Target, mutator protein MutT from Hyphomicrobiales: MRPIVGAMAIVFRREEILMIRRAKDPEAGLWSLPAGKIELGETMQAAAVRELAEETAVVAVAQRVLAPVEAMERDEAGRIKYHIVITPVLCVWTSGEPFAGDDAAEARWVKLADVNQLNLVSSFNLARLIALAAAPEGGCANKPLPWG

Starting minibinder, 92 residues: SGQLEVLKEILEILEEAYEKLKNGTLTEKERDEIQEELRKKLEELKEKADKDNKRVQKFIMMLKGLVKHPAFTEETTEIVIDFLKRVIAKLQ

Computed backbone of the complex, before any changes:
Amino acid sequence: MRPIVGAMAIVFRREEILMIRRAKDPEAGLWSLPAGKIELGETMQAAAVRELAEETAVVAVAQRVLAPVEAMERDEAGRIKYHIVITPVLCVWTSGEPFAGDDAAEARWVKLADVNQLNLVSSFNLARLIALAAAPEGGCANKPLPWG
Amino acid sequence: SGQLEVLKEILEILEEAYEKLKNGTLTEKERDEIQEELRKKLEELKEKADKDNKRVQKFIMMLKGLVKHPAFTEETTEIVIDFLKRVIAKLQ
């Protein structure tokens, strides 16, 4: 058994971030970002924008890949229930308004100030990822990650 | 039945636009004509589409966003084509 590799789309608009409420396990009913498995032959960037469109009908273009995170849980015996390596991709919104369907229970713009009021996925630190992605780059102490 | 044919027609329009965008040969006049043609197809699709088919309704919302923009890019057109191909595949 091997870890699953996924890509996640991070889309900001003004002071808001595009979020989805998960429809499927693991963590059904909890809030996260648009994401899914990378298909064979597909880049991380392409997977992120494809999953974004499929889950929300939003069109965005990939700007930068951020450091991977792991969504992982163990059962009571310590066995792996699931292990997903997630590659976050910062995207620039171009068009479309969130429209959820069978792929996600909800999709909407969420004010950054309100993110911590939602029941977020807990298999990785989503709130910290959002905060890091929202931080200014270039002119601040924070810099783009070295890997692509 | 009628929605599938309209979806395939939209795909043809987008694929032709995409090839010209890739080659750098899409003129401003052609861009305007394509956007107008897509607006007409959007209205036709809204009439013929199964309102309970969420994939098709997502595509309608996506196309609405696309036709409001003054211009296409290679990147956005490719994303929309890929989505539409998956919609068509699920209907066949």

The site on MutT comprised a helical stretch (V49, R50 and A53 through T56), strand residues (V59 through V61, T94 and S95) and loop residues (E39, A57 and F99 through D102). The binder faced it with helices 3 and 4. Every structure and binding effect here was predicted from computer-generated models, and none was measured. Each design was compared with the reference, meaning the best design up to that point.

After F83Y, the predicted affinity for the target was much lower. F83, on binder helix 4, had packed against target A53 and E54, whereas tyrosine kept only the E54 contact. The added hydroxyl may have been hard to accommodate against the helix, shifting the ring off the small, nonpolar alanine.

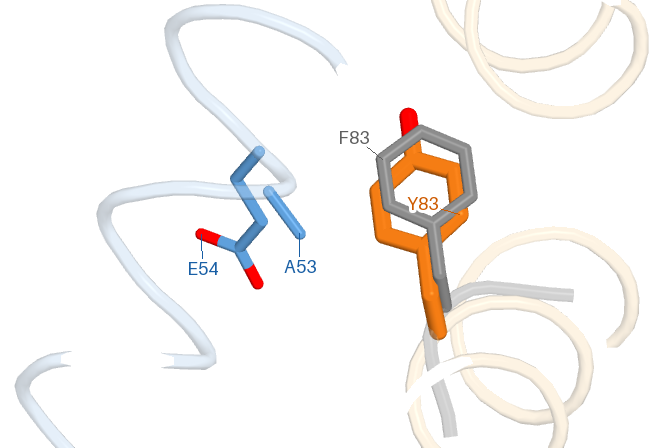
F83Y beside target A53 and E54, with the old side chain in gray, the new one in orange and target residues in blue. Here and below, any dashes link polar atoms that lie close in one sampled model; the text follows the consensus of the predictions, so the two can differ.

When introduced into the starting binder, K58M improved predicted binding. The helix 3 lysine had hydrogen-bonded to the backbone of target E54, formed a salt bridge with D103 and rested against E54, A57 and F99. Methionine gave up the polar interactions but kept that packing and extended it to target E55, T56 and G101. A flexible, uncharged side chain probably suited this patch because it could settle in without burying a charge. K58M became the reference.

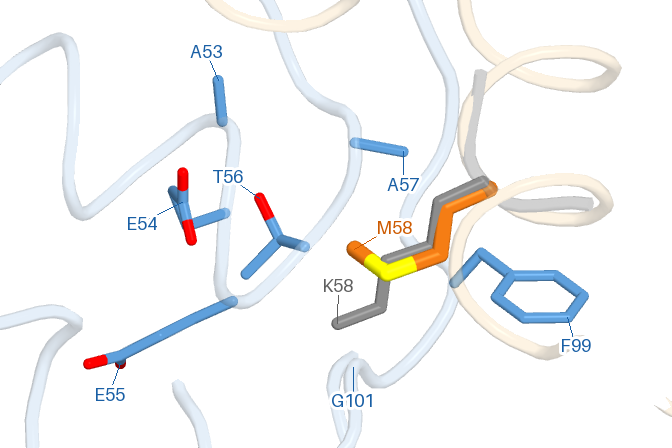
K58M with target A53 through A57, F99 and G101.

R86N was flagged for a possible large loss of affinity. R86, on binder helix 4, had formed salt bridges with target E39 and E54, despite lying near the positive R50. With asparagine, the model could not place the binder reliably. A short, neutral amide presumably lacked both the reach and the charge to hold those glutamates.

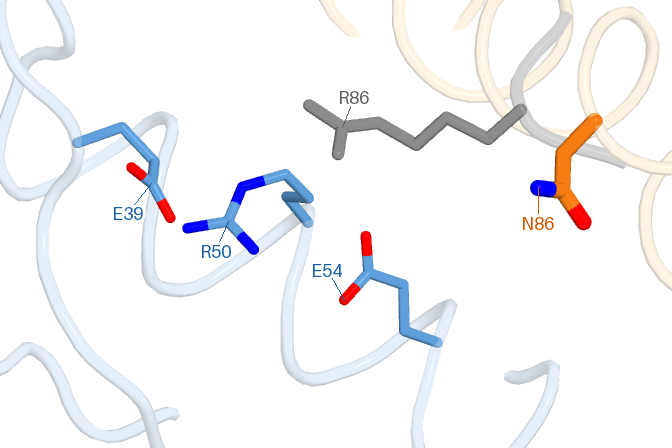
R86N with target E39, R50 and E54.

The E75L+R86Q variant probably bound much less strongly than the reference, and its modelled position was uncertain. Binder E75, also on helix 4, had lain against target V61, a reasonable neighbor for leucine. Glutamine at 86 was longer than asparagine but still uncharged. Losing the salt bridges could account for the result, which left the effect of E75L unknown.

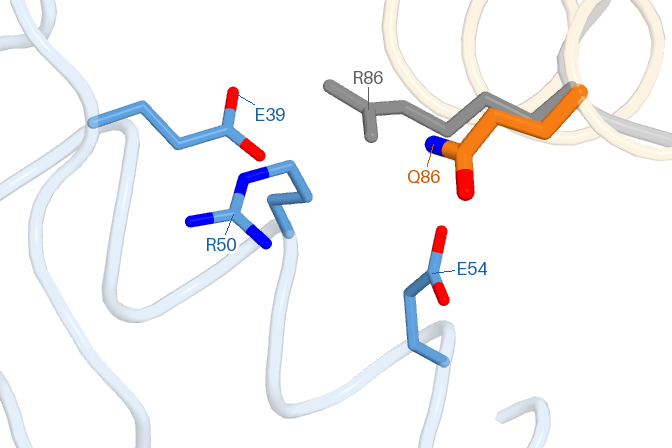
R86Q near target E39, R50 and E54, with the variant laid onto the earlier design's pose.

The binder bearing K54L+R86N was predicted to engage the target far less tightly than the reference, with no dependable binding mode. Binder K54, on helix 3, had packed against the target loop at G101 and D102. Since R86N had caused a large drop alone, this design said little about leucine at 54.

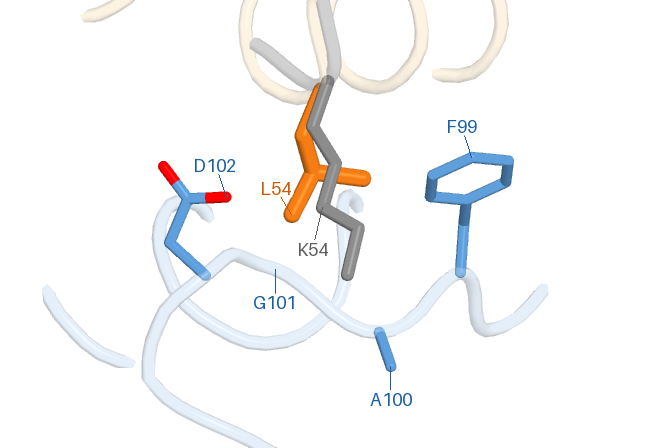
K54L near target F99 through D102, with the variant laid onto the earlier design's pose.

For G65L, the computed verdict was a badly impaired binder. G65, on binder helix 3, had only grazed target S95, and the leucine variant gave no trustworthy complex. Glycine has no side chain, so a light contact there need not mean there is room to spare. Leucine may have kept the helix from lying close to the target strand.

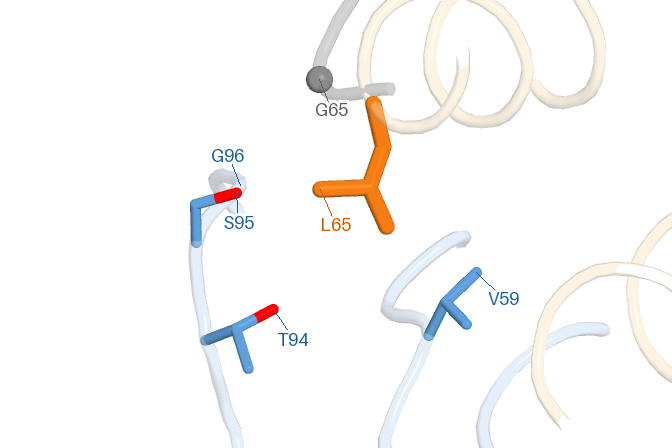
G65L with target V59, T94, S95 and G96.

After L21F+L66Q, the predicted affinity was higher. Neither position 21 on binder helix 1 nor position 66 on helix 3 touched the target consistently, before or after. Elsewhere, binder K54 picked up a contact with target F99. A subtle change in helix packing was possible, but the contacts did not really explain the gain, and neither substitution was tested alone. Both joined K58M in the new reference.

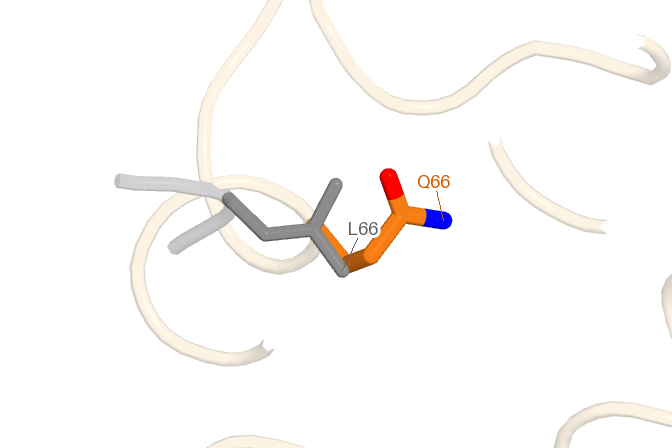
L66Q, with no target residue close enough to be drawn.

Introducing H69E had essentially no effect on predicted binding. This binder loop position made no lasting target contact as either histidine or glutamate, so the added negative charge apparently had little to attract or repel. The reference was unchanged.

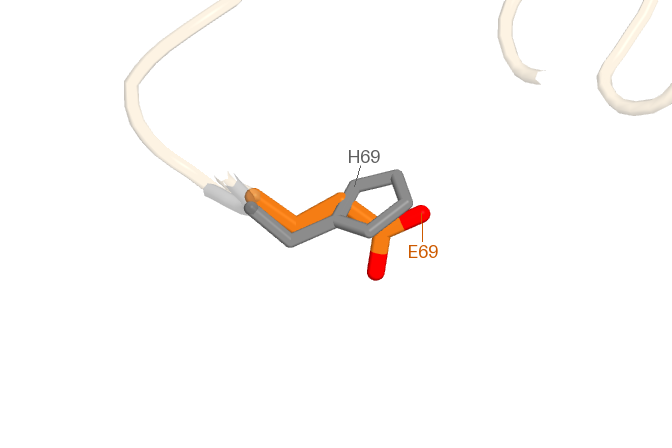
H69E, with no target residue near enough to show.

R55K+H69E came out as likely neutral for affinity. Binder R55, on helix 3, had just brushed target D102, and lysine brushed both D102 and E54. The swap preserved a positive charge at the acidic edge of the site, while E69 again stayed out of the interface. Neither was carried forward.

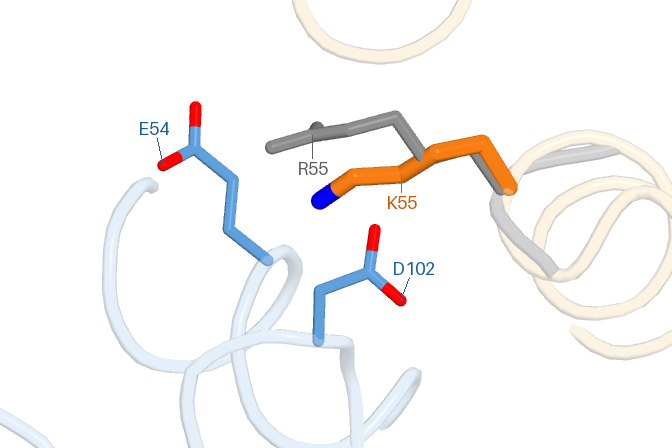
R55K with target E54 and D102.

The M58W+G65V variant probably bound far less strongly, and the model found no convincing placement for it. In the reference, binder M58 fitted against target T56, A57, F99 and G101. A large, rigid tryptophan might not have fitted there, and the branched valine might have crowded the area by target S95, as suspected for leucine. Either or both could have been responsible.

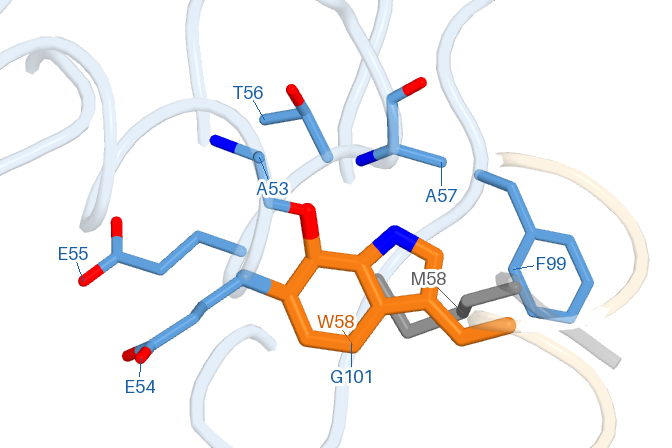
M58W with target A53 through A57, F99 and G101.

With R86E, the binder was expected to engage the target much less tightly than the reference, and its docking was again unresolved. The reversal put a negative charge where arginine had paired with target E39 and E54. Any attraction to target R50 apparently could not compensate. Since neutral asparagine had also fared poorly, loss of the arginine probably mattered even without the added repulsion.

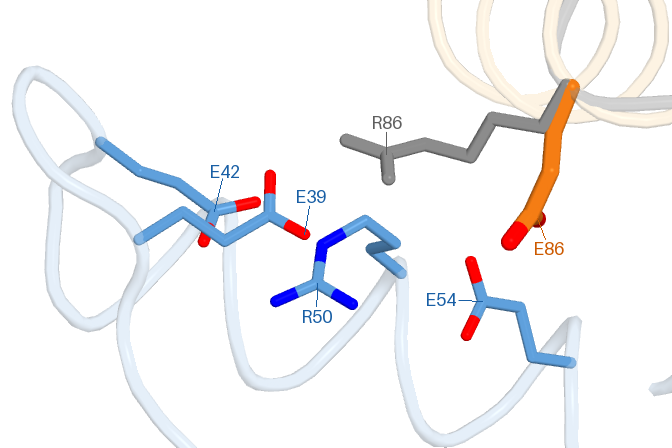
R86E near target E39, E42, R50 and E54, with the variant laid onto the earlier design's pose.

The E30T variant was computed to be an equivalent binder and was not kept. Position 30, on binder helix 2, had no regular contact with the target in either form. Binder K54 lost its packing against target F99 and G101 at no evident cost, suggesting that those contacts were dispensable and casting doubt on them as the source of the L21F+L66Q gain.

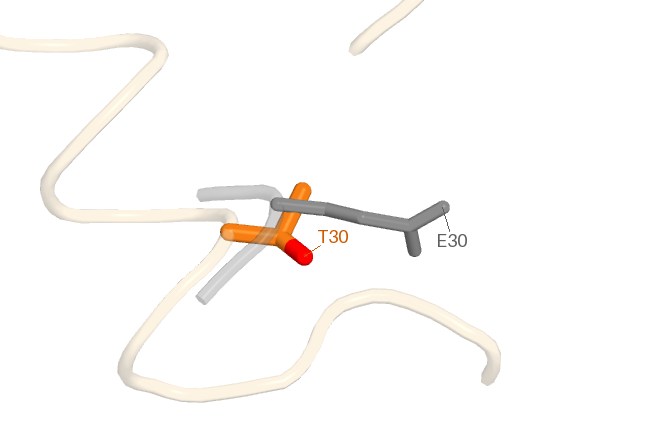
E30T, with no target residue close enough to be drawn.

After R55P+R86Q, the predicted affinity was far lower, and no reliable complex emerged. Proline lacks a backbone NH and could have distorted binder helix 3 beside target D102, while glutamine removed the charge that paired with target E39 and E54. Their contributions could not be separated.

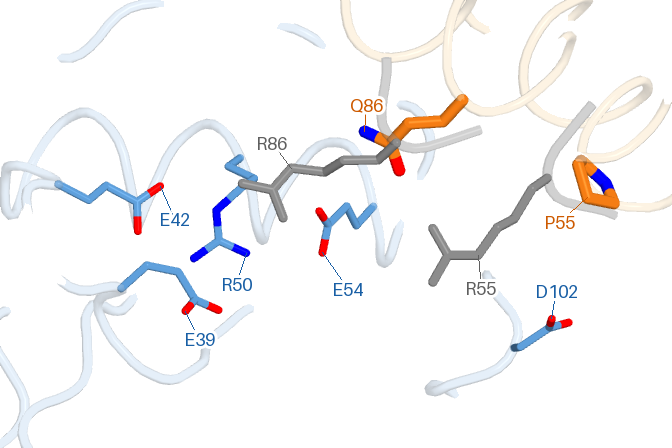
R55P+R86Q with target E39, E42, R50, E54 and D102.

Introduced by itself, R55K left predicted binding about where it was. As in the earlier combination, lysine lightly touched target E54 as well as the D102 that arginine had reached. Either basic residue seemed adequate at this peripheral position, and the reference kept R55.

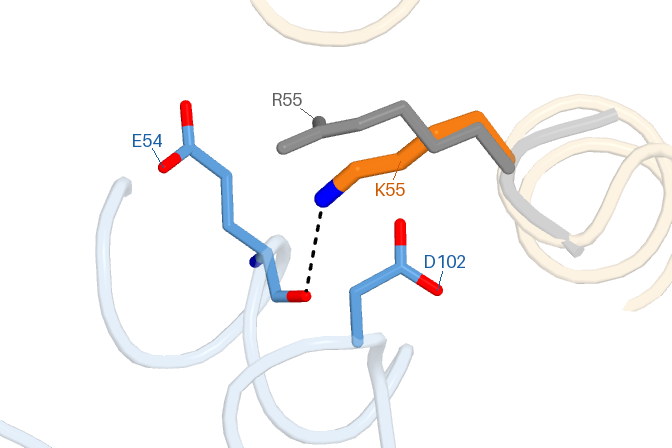
R55K alongside target E54 and D102.

A17M registered as probably making no difference to affinity. Neither alanine nor methionine at this spot on binder helix 1 held a target contact. A hydrogen bond appeared between binder Q66 and target S95, but it brought no clear benefit, perhaps because such polar groups can bond with water just as well. A17 stayed.

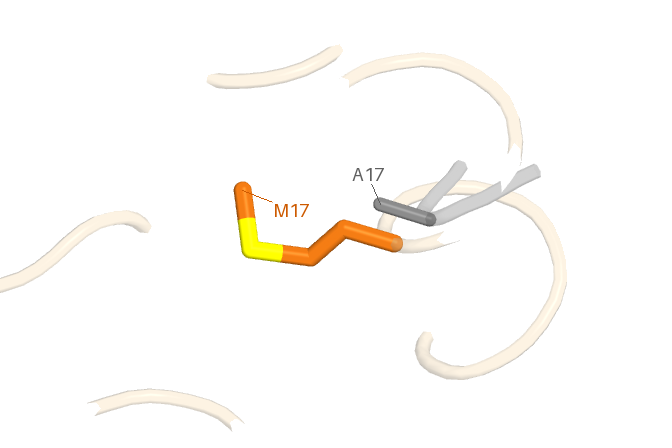
A17M, with no target residue within drawing range.

The E5R variant probably bound about as strongly as the reference, which it did not replace. The charge reversal lay on binder helix 1, out of steady contact with the target. Binder K54 again let go of target F99 and G101 without a clear penalty.

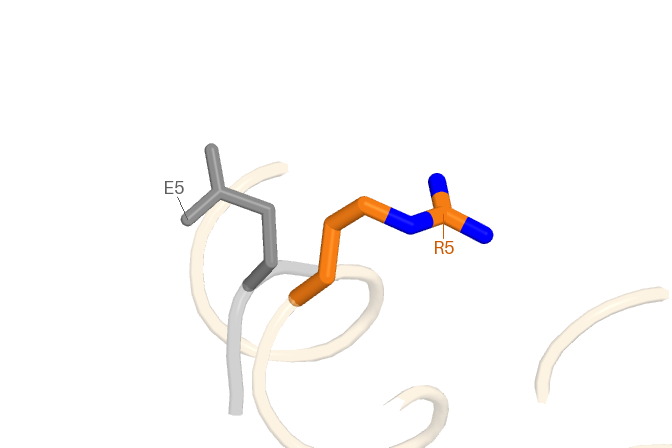
E5R, with no target residue near enough to show.

The binder bearing K54D+R86N was predicted to engage the target much less tightly than the reference, and it could not be positioned with confidence. Aspartate replaced the lysine that had rested on target F99 and G101, bringing a negative charge near target D102. That may have been unfavorable, but the loss of the R86 salt bridges was already a sufficient explanation.

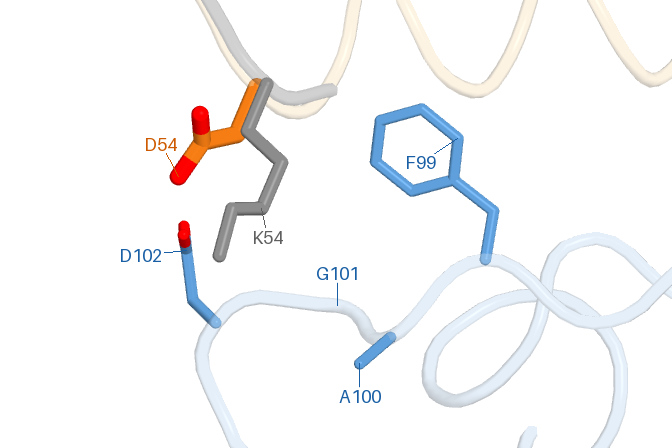
K54D near target F99 through D102, with the variant laid onto the earlier design's pose.

The best design overall was L21F+K58M+L66Q, which had a confidently modelled interface and was predicted to bind far better than the starting binder.

Final sequence: SGQLEVLKEILEILEEAYEKFKNGTLTEKERDEIQEELRKKLEELKEKADKDNKRVQMFIMMLKGQVKHPAFTEETTEIVIDFLKRVIAKLQ

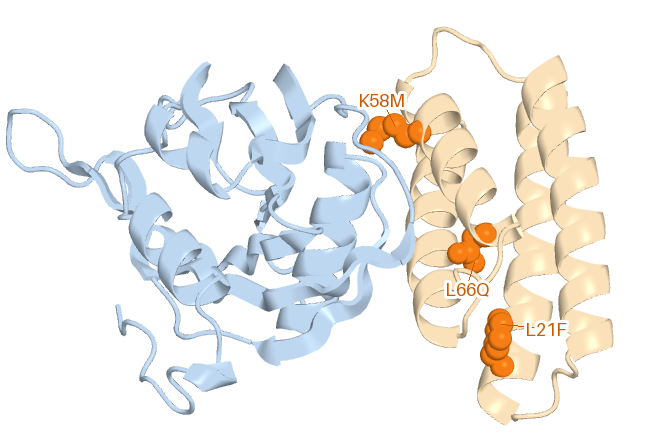
The final complex, with the target in pale blue, the binder in pale orange and the side chains that differ from the start as orange spheres.

Against this site, the predictions favored nonpolar packing with a well-placed positive charge beside it. On binder helix 3, methionine did better than lysine at 58, against target T56, A57, F99 and G101. M61 covered target F99, and M62 met A53, A57 and V59. On helix 4, T76 lay against target V59 and T94, and I79 against V49 and V59. Those supporting positions were never varied, and E75, against target V61, was never varied alone. Position 83 preferred phenylalanine to tyrosine over target A53 and E54, and position 86 called for arginine to pair with target E39 and E54.

The main things the predictions argued against were an amide or acid at binder position 86, a hydroxyl on the ring at 83 and added bulk in place of G65. Tryptophan at 58 and proline at 55 remained suspect, though each was seen only alongside another substitution. The substitutions tried at 5, 17, 30 and 69, and lysine at 55, made little predicted difference. F21 and Q66 were favored as a pair, for reasons the interface did not reveal.